Target, a co-chaperone DjlA N-terminal domain-containing protein from Halomonadaceae: MSMMASLQRWINEVSDSGSVAAEPDLRLATAVLLCEVVRADYQVEEVELQLMREQLSKQFQLDGEQLDELMNLAREEAESAVDHHRFVRELRDHWGYEQRVGLVQQMWALSWSDGAKDALEEHRIRALADLLHVSHSDFVRTRMVEQNRAAAEGKERN

Starting binder, a nanobody of 118 residues: QVQLVEYGGGSVQAGGYLRLSCVASGSSSIFSFMGWYRQAPGKERELVASINYDGSIRYADSVKGRFTISRDNAKNTVYLQMNSLKPEDTAVYYCAAQELFRGGRSYWGQGTQVTVSS

A model of the two together, with the target as the first chain:
Amino acid sequence: MSMMASLQRWINEVSDSGSVAAEPDLRLATAVLLCEVVRADYQVEEVELQLMREQLSKQFQLDGEQLDELMNLAREEAESAVDHHRFVRELRDHWGYEQRVGLVQQMWALSWSDGAKDALEEHRIRALADLLHVSHSDFVRTRMVEQNRAAAEGKERN
Amino acid sequence: QVQLVEYGGGSVQAGGYLRLSCVASGSSSIFSFMGWYRQAPGKERELVASINYDGSIRYADSVKGRFTISRDNAKNTVYLQMNSLKPEDTAVYYCAAQELFRGGRSYWGQGTQVTVSS
């Protein structure tokens, strides 16, 4: 079964429950935005991908096959989507504030996982936080929480 | 394909002013970072000012109080108002921008000459 067909069936099963309007797949939107952070610096590192898998599996209670399908589609959408901004809008419009703050914190955790961070990566997370309507104070707080956690694990970033 | 084009360079006397603009064409893109760099003959390229999509700004110390950066996100345009110009501001000024998506691709403009005569 192709990856596109598997995800389409999963989306259709949710919609076929009698929904009056198709709801966006917030798991896909989350995965696409995390994939964009992992793709920073024009390269994807395995340690970042592994942490992203752990985050999504825990957050959405996915088994390995569901997670693999989600990860593959998210990568394809991150590479080829015509309107990446729609994933931000879907999360902003359908998630509560604390969930959006949690996503920004997940982005910081990914940013620190490879031991390297630069000003360009911070600019992207800052712009995403603004588009998600996360306050500046929570943006700074989540950055500090994850920076401190990485430092305690012996992963220092400049 | 995204292209950055600078406008507004030229020659002025010390104490004068110029306004630079830079337009990112090809542009349904969102830019997380837009900014201005400059390079004088024989010197390294240096950051002059930058502005993030959320409006946060940084200036080089040498231009604080004299230069003002702003952006229009709907037009993908960044501006640099340069007041109280000094001969040491003479340089080629380059626009730079980073896409939010597509792995955070960065782009540079061709540069525009600013010359400040004493």

The site was largely helical. Binder CDR1 touched target H85, H123 and R124, CDR2 lay along the target helix from H123 to L131, and CDR3 reached target E36, H84, H85, R124, A127 and L128. Residues are numbered sequentially along each chain, not by an antibody scheme. All structures and binding outcomes were computed rather than measured. Each round edited the best design so far, called the reference, and was compared with it.

In round 1, with Y53->F, the complex was predicted to remain about as stable as before. Both rings packed against target A127 and L131, suggesting that this CDR2 hydroxyl added little in the starting pose. The reference kept tyrosine.

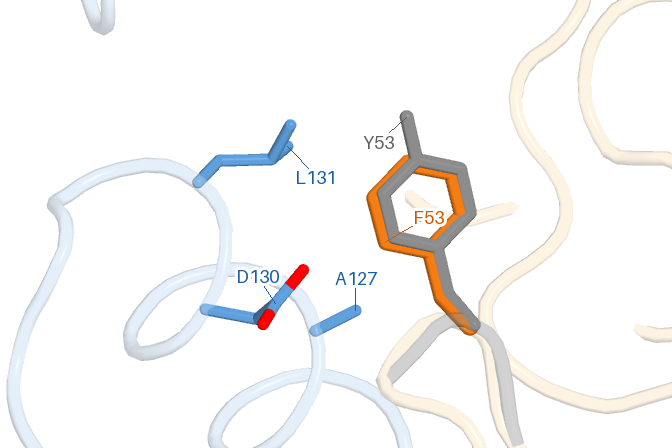
Y53->F beside target A127, D130 and L131, with the old side chain gray, the new one orange and target residues blue. Dashes in these pictures mark polar contacts in a single prediction; a bond that most other predictions lack is treated as absent in the text.

In round 2, the predicted effect of Y53->V + E99->D on affinity was strongly detrimental. No reliable pose emerged. Valine may have been too short to replace the ring on target A127 and L131, although shortening binder E99, which only grazed target R124, could also have mattered.

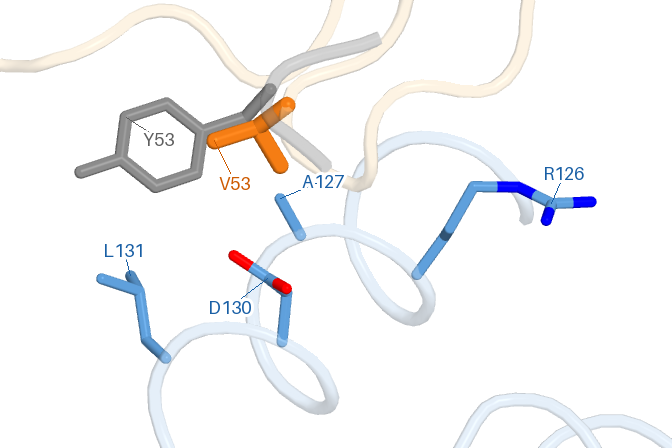
Y53->V overlaid on the earlier pose, near target R126, A127, D130 and L131.

In round 3, F101->W produced much looser predicted binding than the reference. The CDR3 phenylalanine had sat among target E36, H84, H85 and L128, whereas the variant could not be placed with confidence. The larger indole probably overfilled this pocket.

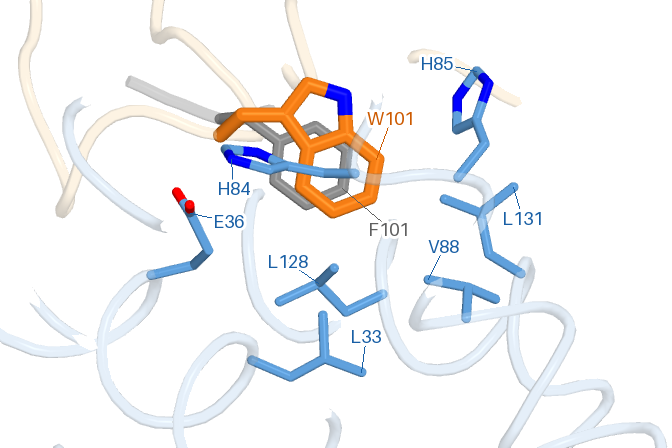
F101->W among target E36, H84, H85 and L128.

In round 4, S32->I was an improvement in predicted binding and became the reference. Serine in CDR1 had touched target H123 and R124; isoleucine kept both and reached L120, plausibly burying more nonpolar surface. CDR2 contacts also shifted. Binder Y53 left target L131 for R126 and a hydrogen bond to D130, while binder N52 packed against target H123 but lost its bond to that residue's backbone and its contact with R126.

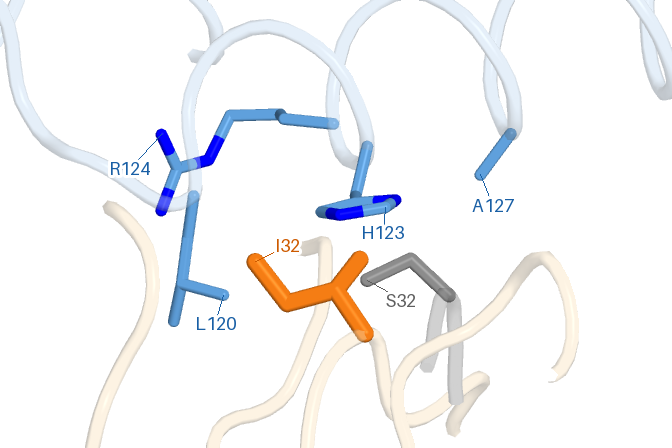
S32->I beside target L120, H123 and R124.

In round 5, owing to N52->R + Q98->M, the modelled complex weakened greatly. The binder's two amides had hydrogen-bonded to target H123 and R124, respectively, and their replacements only packed, on H123 and L120. Binder R102 also lost a backbone bond to target A78. The missing polar contacts were a likely cause, though neither edit was tested alone.

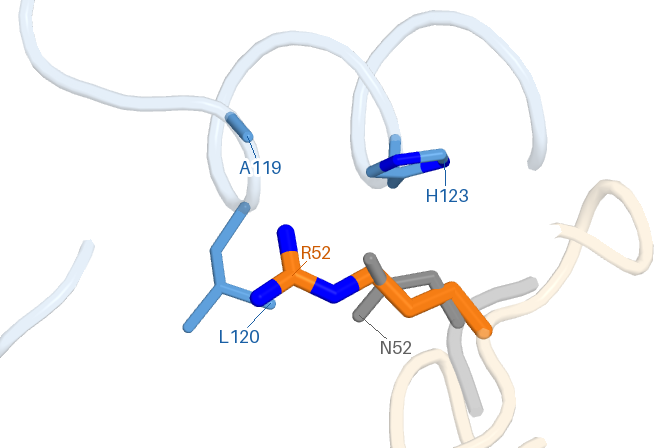
N52->R beside target A119, L120 and H123.

In round 6, the expected effect of I30->W on affinity was severely detrimental. Isoleucine in CDR1 had spanned target H85 and L131, but tryptophan touched only H85. Binder F101 also lost target L131, and CDR2 lost contacts with H123 and R126, suggesting that the bulky ring displaced neighbouring loops.

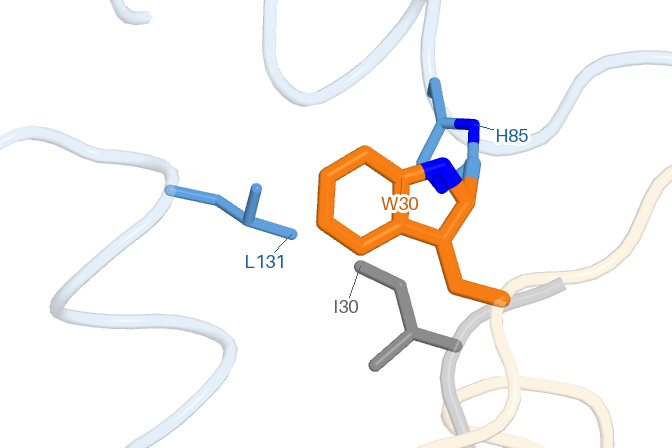
I30->W beside target H85 and L131.

In round 7, L100->V + G103->A gave tighter predicted binding, and both CDR3 edits were carried forward. Valine kept leucine's packing on target R124, A127 and L128 and restored a backbone hydrogen bond to R124 seen in the starting design. Alanine kept glycine's backbone bond to target E36. Both residues restrict the backbone more than their predecessors and may have steadied the loop, but their contributions could not be separated.

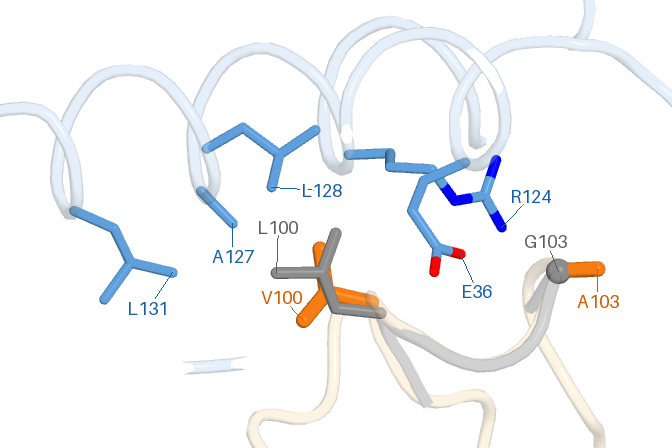
L100->V + G103->A near target E36, R124, A127 and L128.

In round 8, N52->S + E99->R was a large step backward in predicted binding, leaving no dependable pose. Serine may have fallen short of asparagine's hydrogen bond to target H123. Alternatively, arginine in place of binder E99 may have been repelled by nearby target R124.

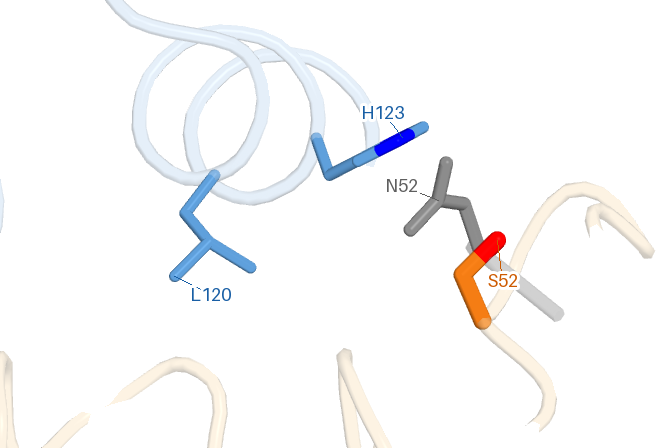
N52->S beside target L120 and H123.

In round 9, with I32->L + G104->V, the complex was predicted to weaken sharply. Its arrangement became uncertain. Leucine branches differently from the isoleucine that had packed on target H123 and R124, while valine constrained a position where glycine had only brushed target E36 and R124. Either could have been responsible.

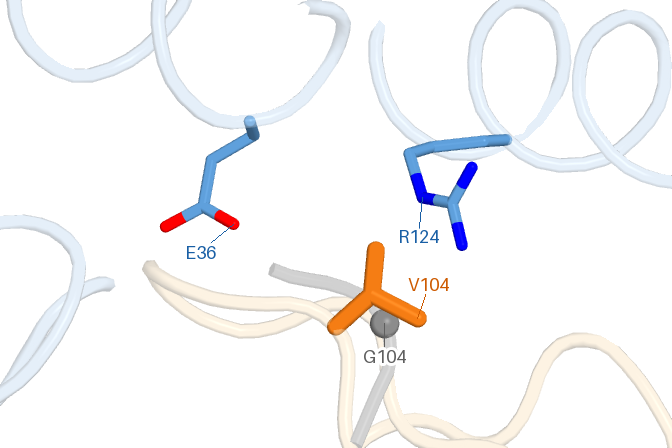
G104->V overlaid on the earlier pose, near target E36 and R124.

In round 10, the computed effect of I32->R + R102->L on affinity was highly unfavorable, and no convincing pose was found. The first edit put positive charge beside target R124. The second removed an arginine that had packed on target H84 and hydrogen-bonded to the A81 backbone. Both were plausible liabilities.

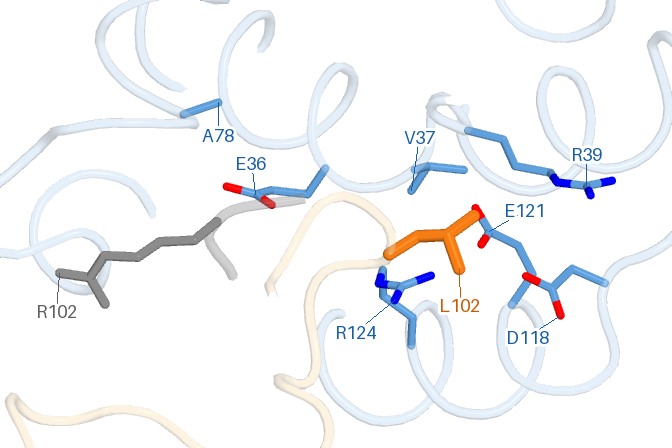
R102->L overlaid on the earlier pose, near target E36, R39, A78 and R124.

In round 11, F101->H produced far looser predicted binding, without a settled pose. Phenylalanine had contacted target E36, H84, H85, L128 and L131, and the smaller, polar imidazole probably suited the leucines poorly. Together with the tryptophan result, this suggested a pocket selective for both size and hydrophobicity.

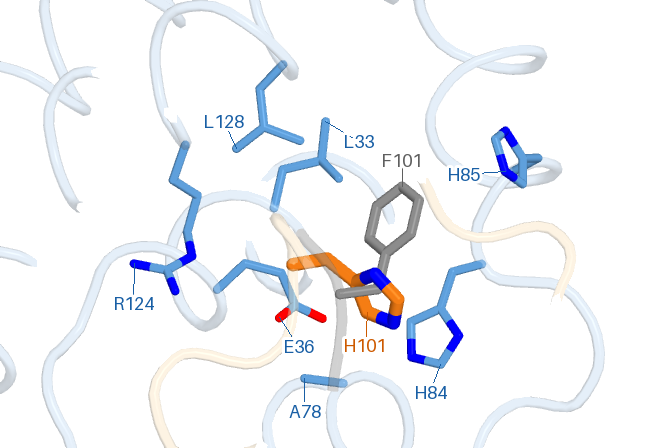
F101->H overlaid on the earlier pose, among target E36, H84, H85 and L128.

In round 12, Y53->N + R102->Y was a major setback in predicted binding. The variant had no trustworthy placement. It gave up both the ring lying on target R126, A127 and D130 and the arginine that reached the target A81 backbone, so the loss could not be assigned to one edit.

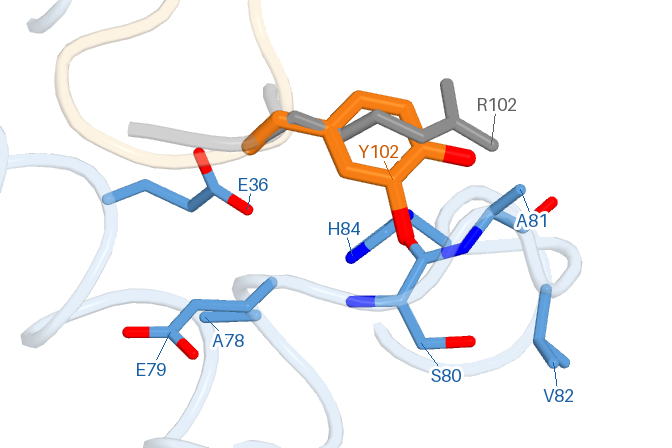
R102->Y near target E36, E79, A81 and H84.

In round 13, owing to D54->Y, the modelled complex weakened markedly and lacked a well-defined pose. The CDR2 aspartate had touched target H123 and formed a salt bridge with R126. A bulky, neutral ring could not supply that charge pairing and may have crowded the helix.

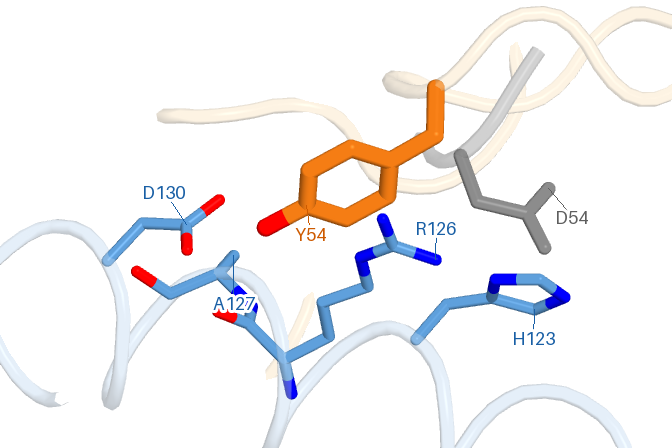
D54->Y overlaid on the earlier pose, near target H123, R126 and D130.

In round 14, the predicted effect of V100->R on affinity was strongly detrimental, and the binder could not be positioned reliably. Valine, like leucine before it, had rested on target R124, A127 and L128. Arginine presumably forced a long, charged chain into a nonpolar patch bordered by another positive charge.

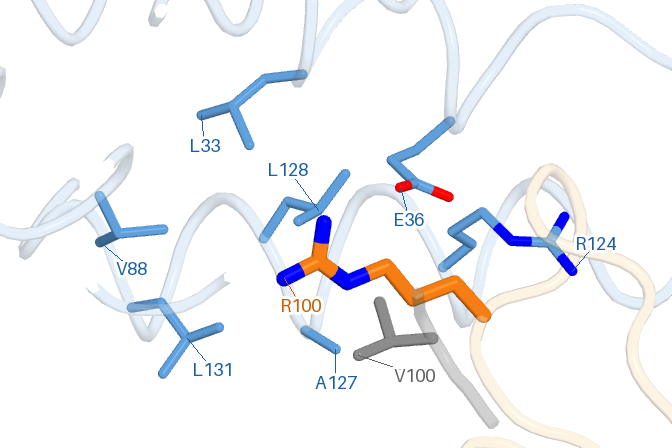
V100->R overlaid on the earlier pose, near target R124, A127 and L128.

In round 15, A103->Y gave much looser predicted binding and no credible pose. Glycine and alanine had both bonded to target E36 through their backbone, and such a close approach probably left no room for tyrosine.

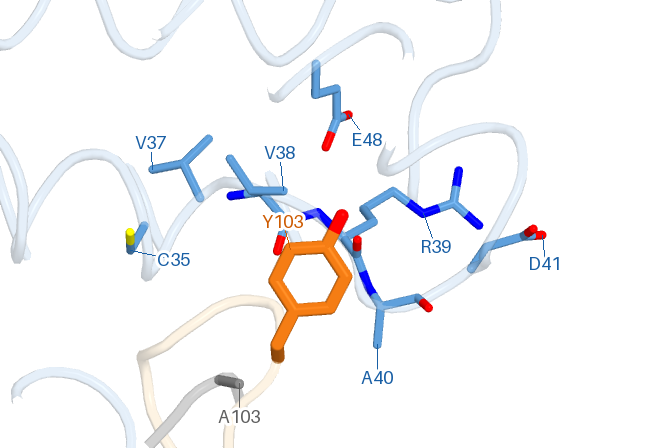
A103->Y overlaid on the earlier pose, near target V38, R39 and A40.

In round 16, Y53->K was a large step backward in predicted binding. Tyrosine had covered target R126, A127 and D130 and hydrogen-bonded to D130, whereas lysine held no stable contact. Binder E99 gained a backbone bond to target R124, but binder I30, I32 and D54 each lost a contact. Since only phenylalanine had been a tolerated substitute, the ring appeared to be the important feature.

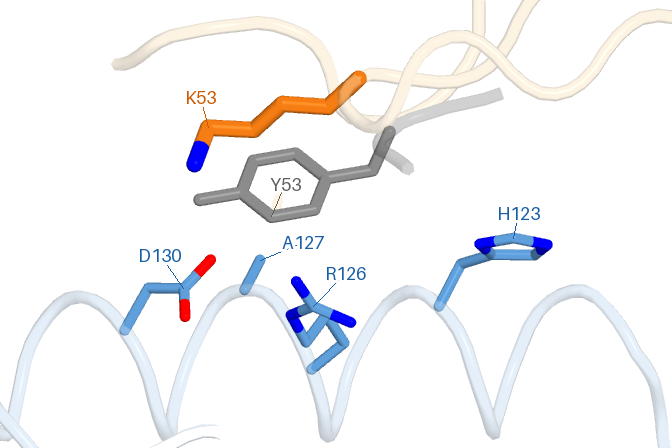
Y53->K beside target R126, A127 and D130.

In round 17, with I30->L + Q98->N, the complex was predicted to weaken substantially. Leucine kept target L131 but lost H85, and asparagine preserved glutamine's hydrogen bond to target R124. Binder D54 no longer packed on target R126. These modest changes did not fully explain so large a loss.

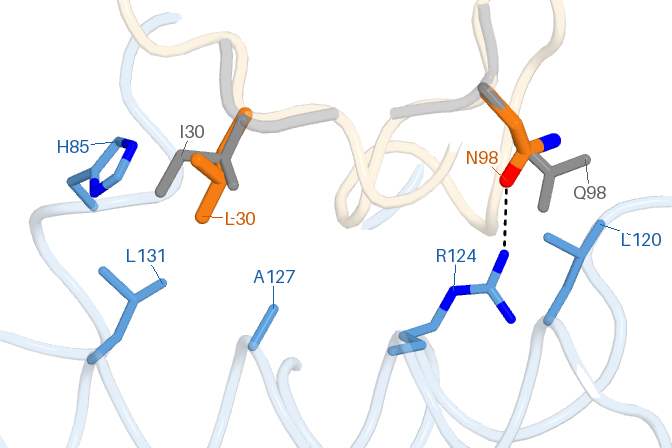
I30->L + Q98->N near target H85, R124 and L131.

In round 18, the expected effect of S28->I + G104->R on affinity was beneficial, and both edits were kept. Binder position 28 lost its backbone bond to target H85 and made no lasting contact. Arginine, where glycine had scarcely met the target, packed on A40 and formed a salt bridge with E45. Binder A103 gained packing on target E36 and R124, and binder E99 a backbone bond to R124, although binder V100 stopped packing there. The salt bridge seemed the likeliest source of the gain, but the edits were not separated.

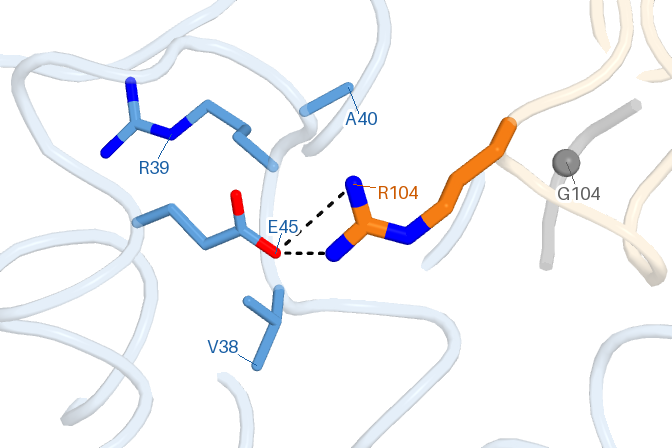
G104->R beside target V38, R39, A40 and E45, with the old binder overlaid on the new pose.

The best design thus carried S28->I + S32->I + L100->V + G103->A + G104->R. It was predicted to bind far better than the starting nanobody, with a confidently modelled interface.

Final binder: QVQLVEYGGGSVQAGGYLRLSCVASGSISIFIFMGWYRQAPGKERELVASINYDGSIRYADSVKGRFTISRDNAKNTVYLQMNSLKPEDTAVYYCAAQEVFRARRSYWGQGTQVTVSS

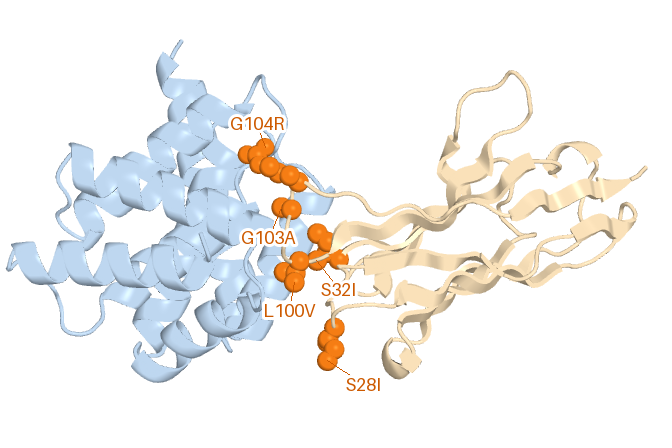
The final complex, with the target pale blue, the binder pale orange and side chains that differ from the start as orange spheres.

Overall, the predictions favored closely fitted nonpolar side chains at the centre of this interface. These were phenylalanine at binder 101, among target H84, H85, V88, L128 and L131; an aliphatic residue such as valine at binder 100, on target A127 and L128; and isoleucine at binder 30 and 32, against target L131 and L120, respectively. Binder 53 called for an aromatic ring over target A127, and binder 103 for a small residue bonding to target E36 through its backbone.

Around this core, the favored designs kept binder N52 and Q98 hydrogen-bonded to target H123 and R124, and binder R102 to the target A81 backbone, although these positions were only edited in pairs. Aspartate was preferred to tyrosine at binder 54, even though its salt bridge was absent from the final model. In that model, binder R104 and R105 paired with target E45 and E79, suggesting that positive charge suited this acidic edge. The predictions argued against large rings at binder 30, 54 and 103, a larger or more polar ring at 101, and positive charge at 53 or 100.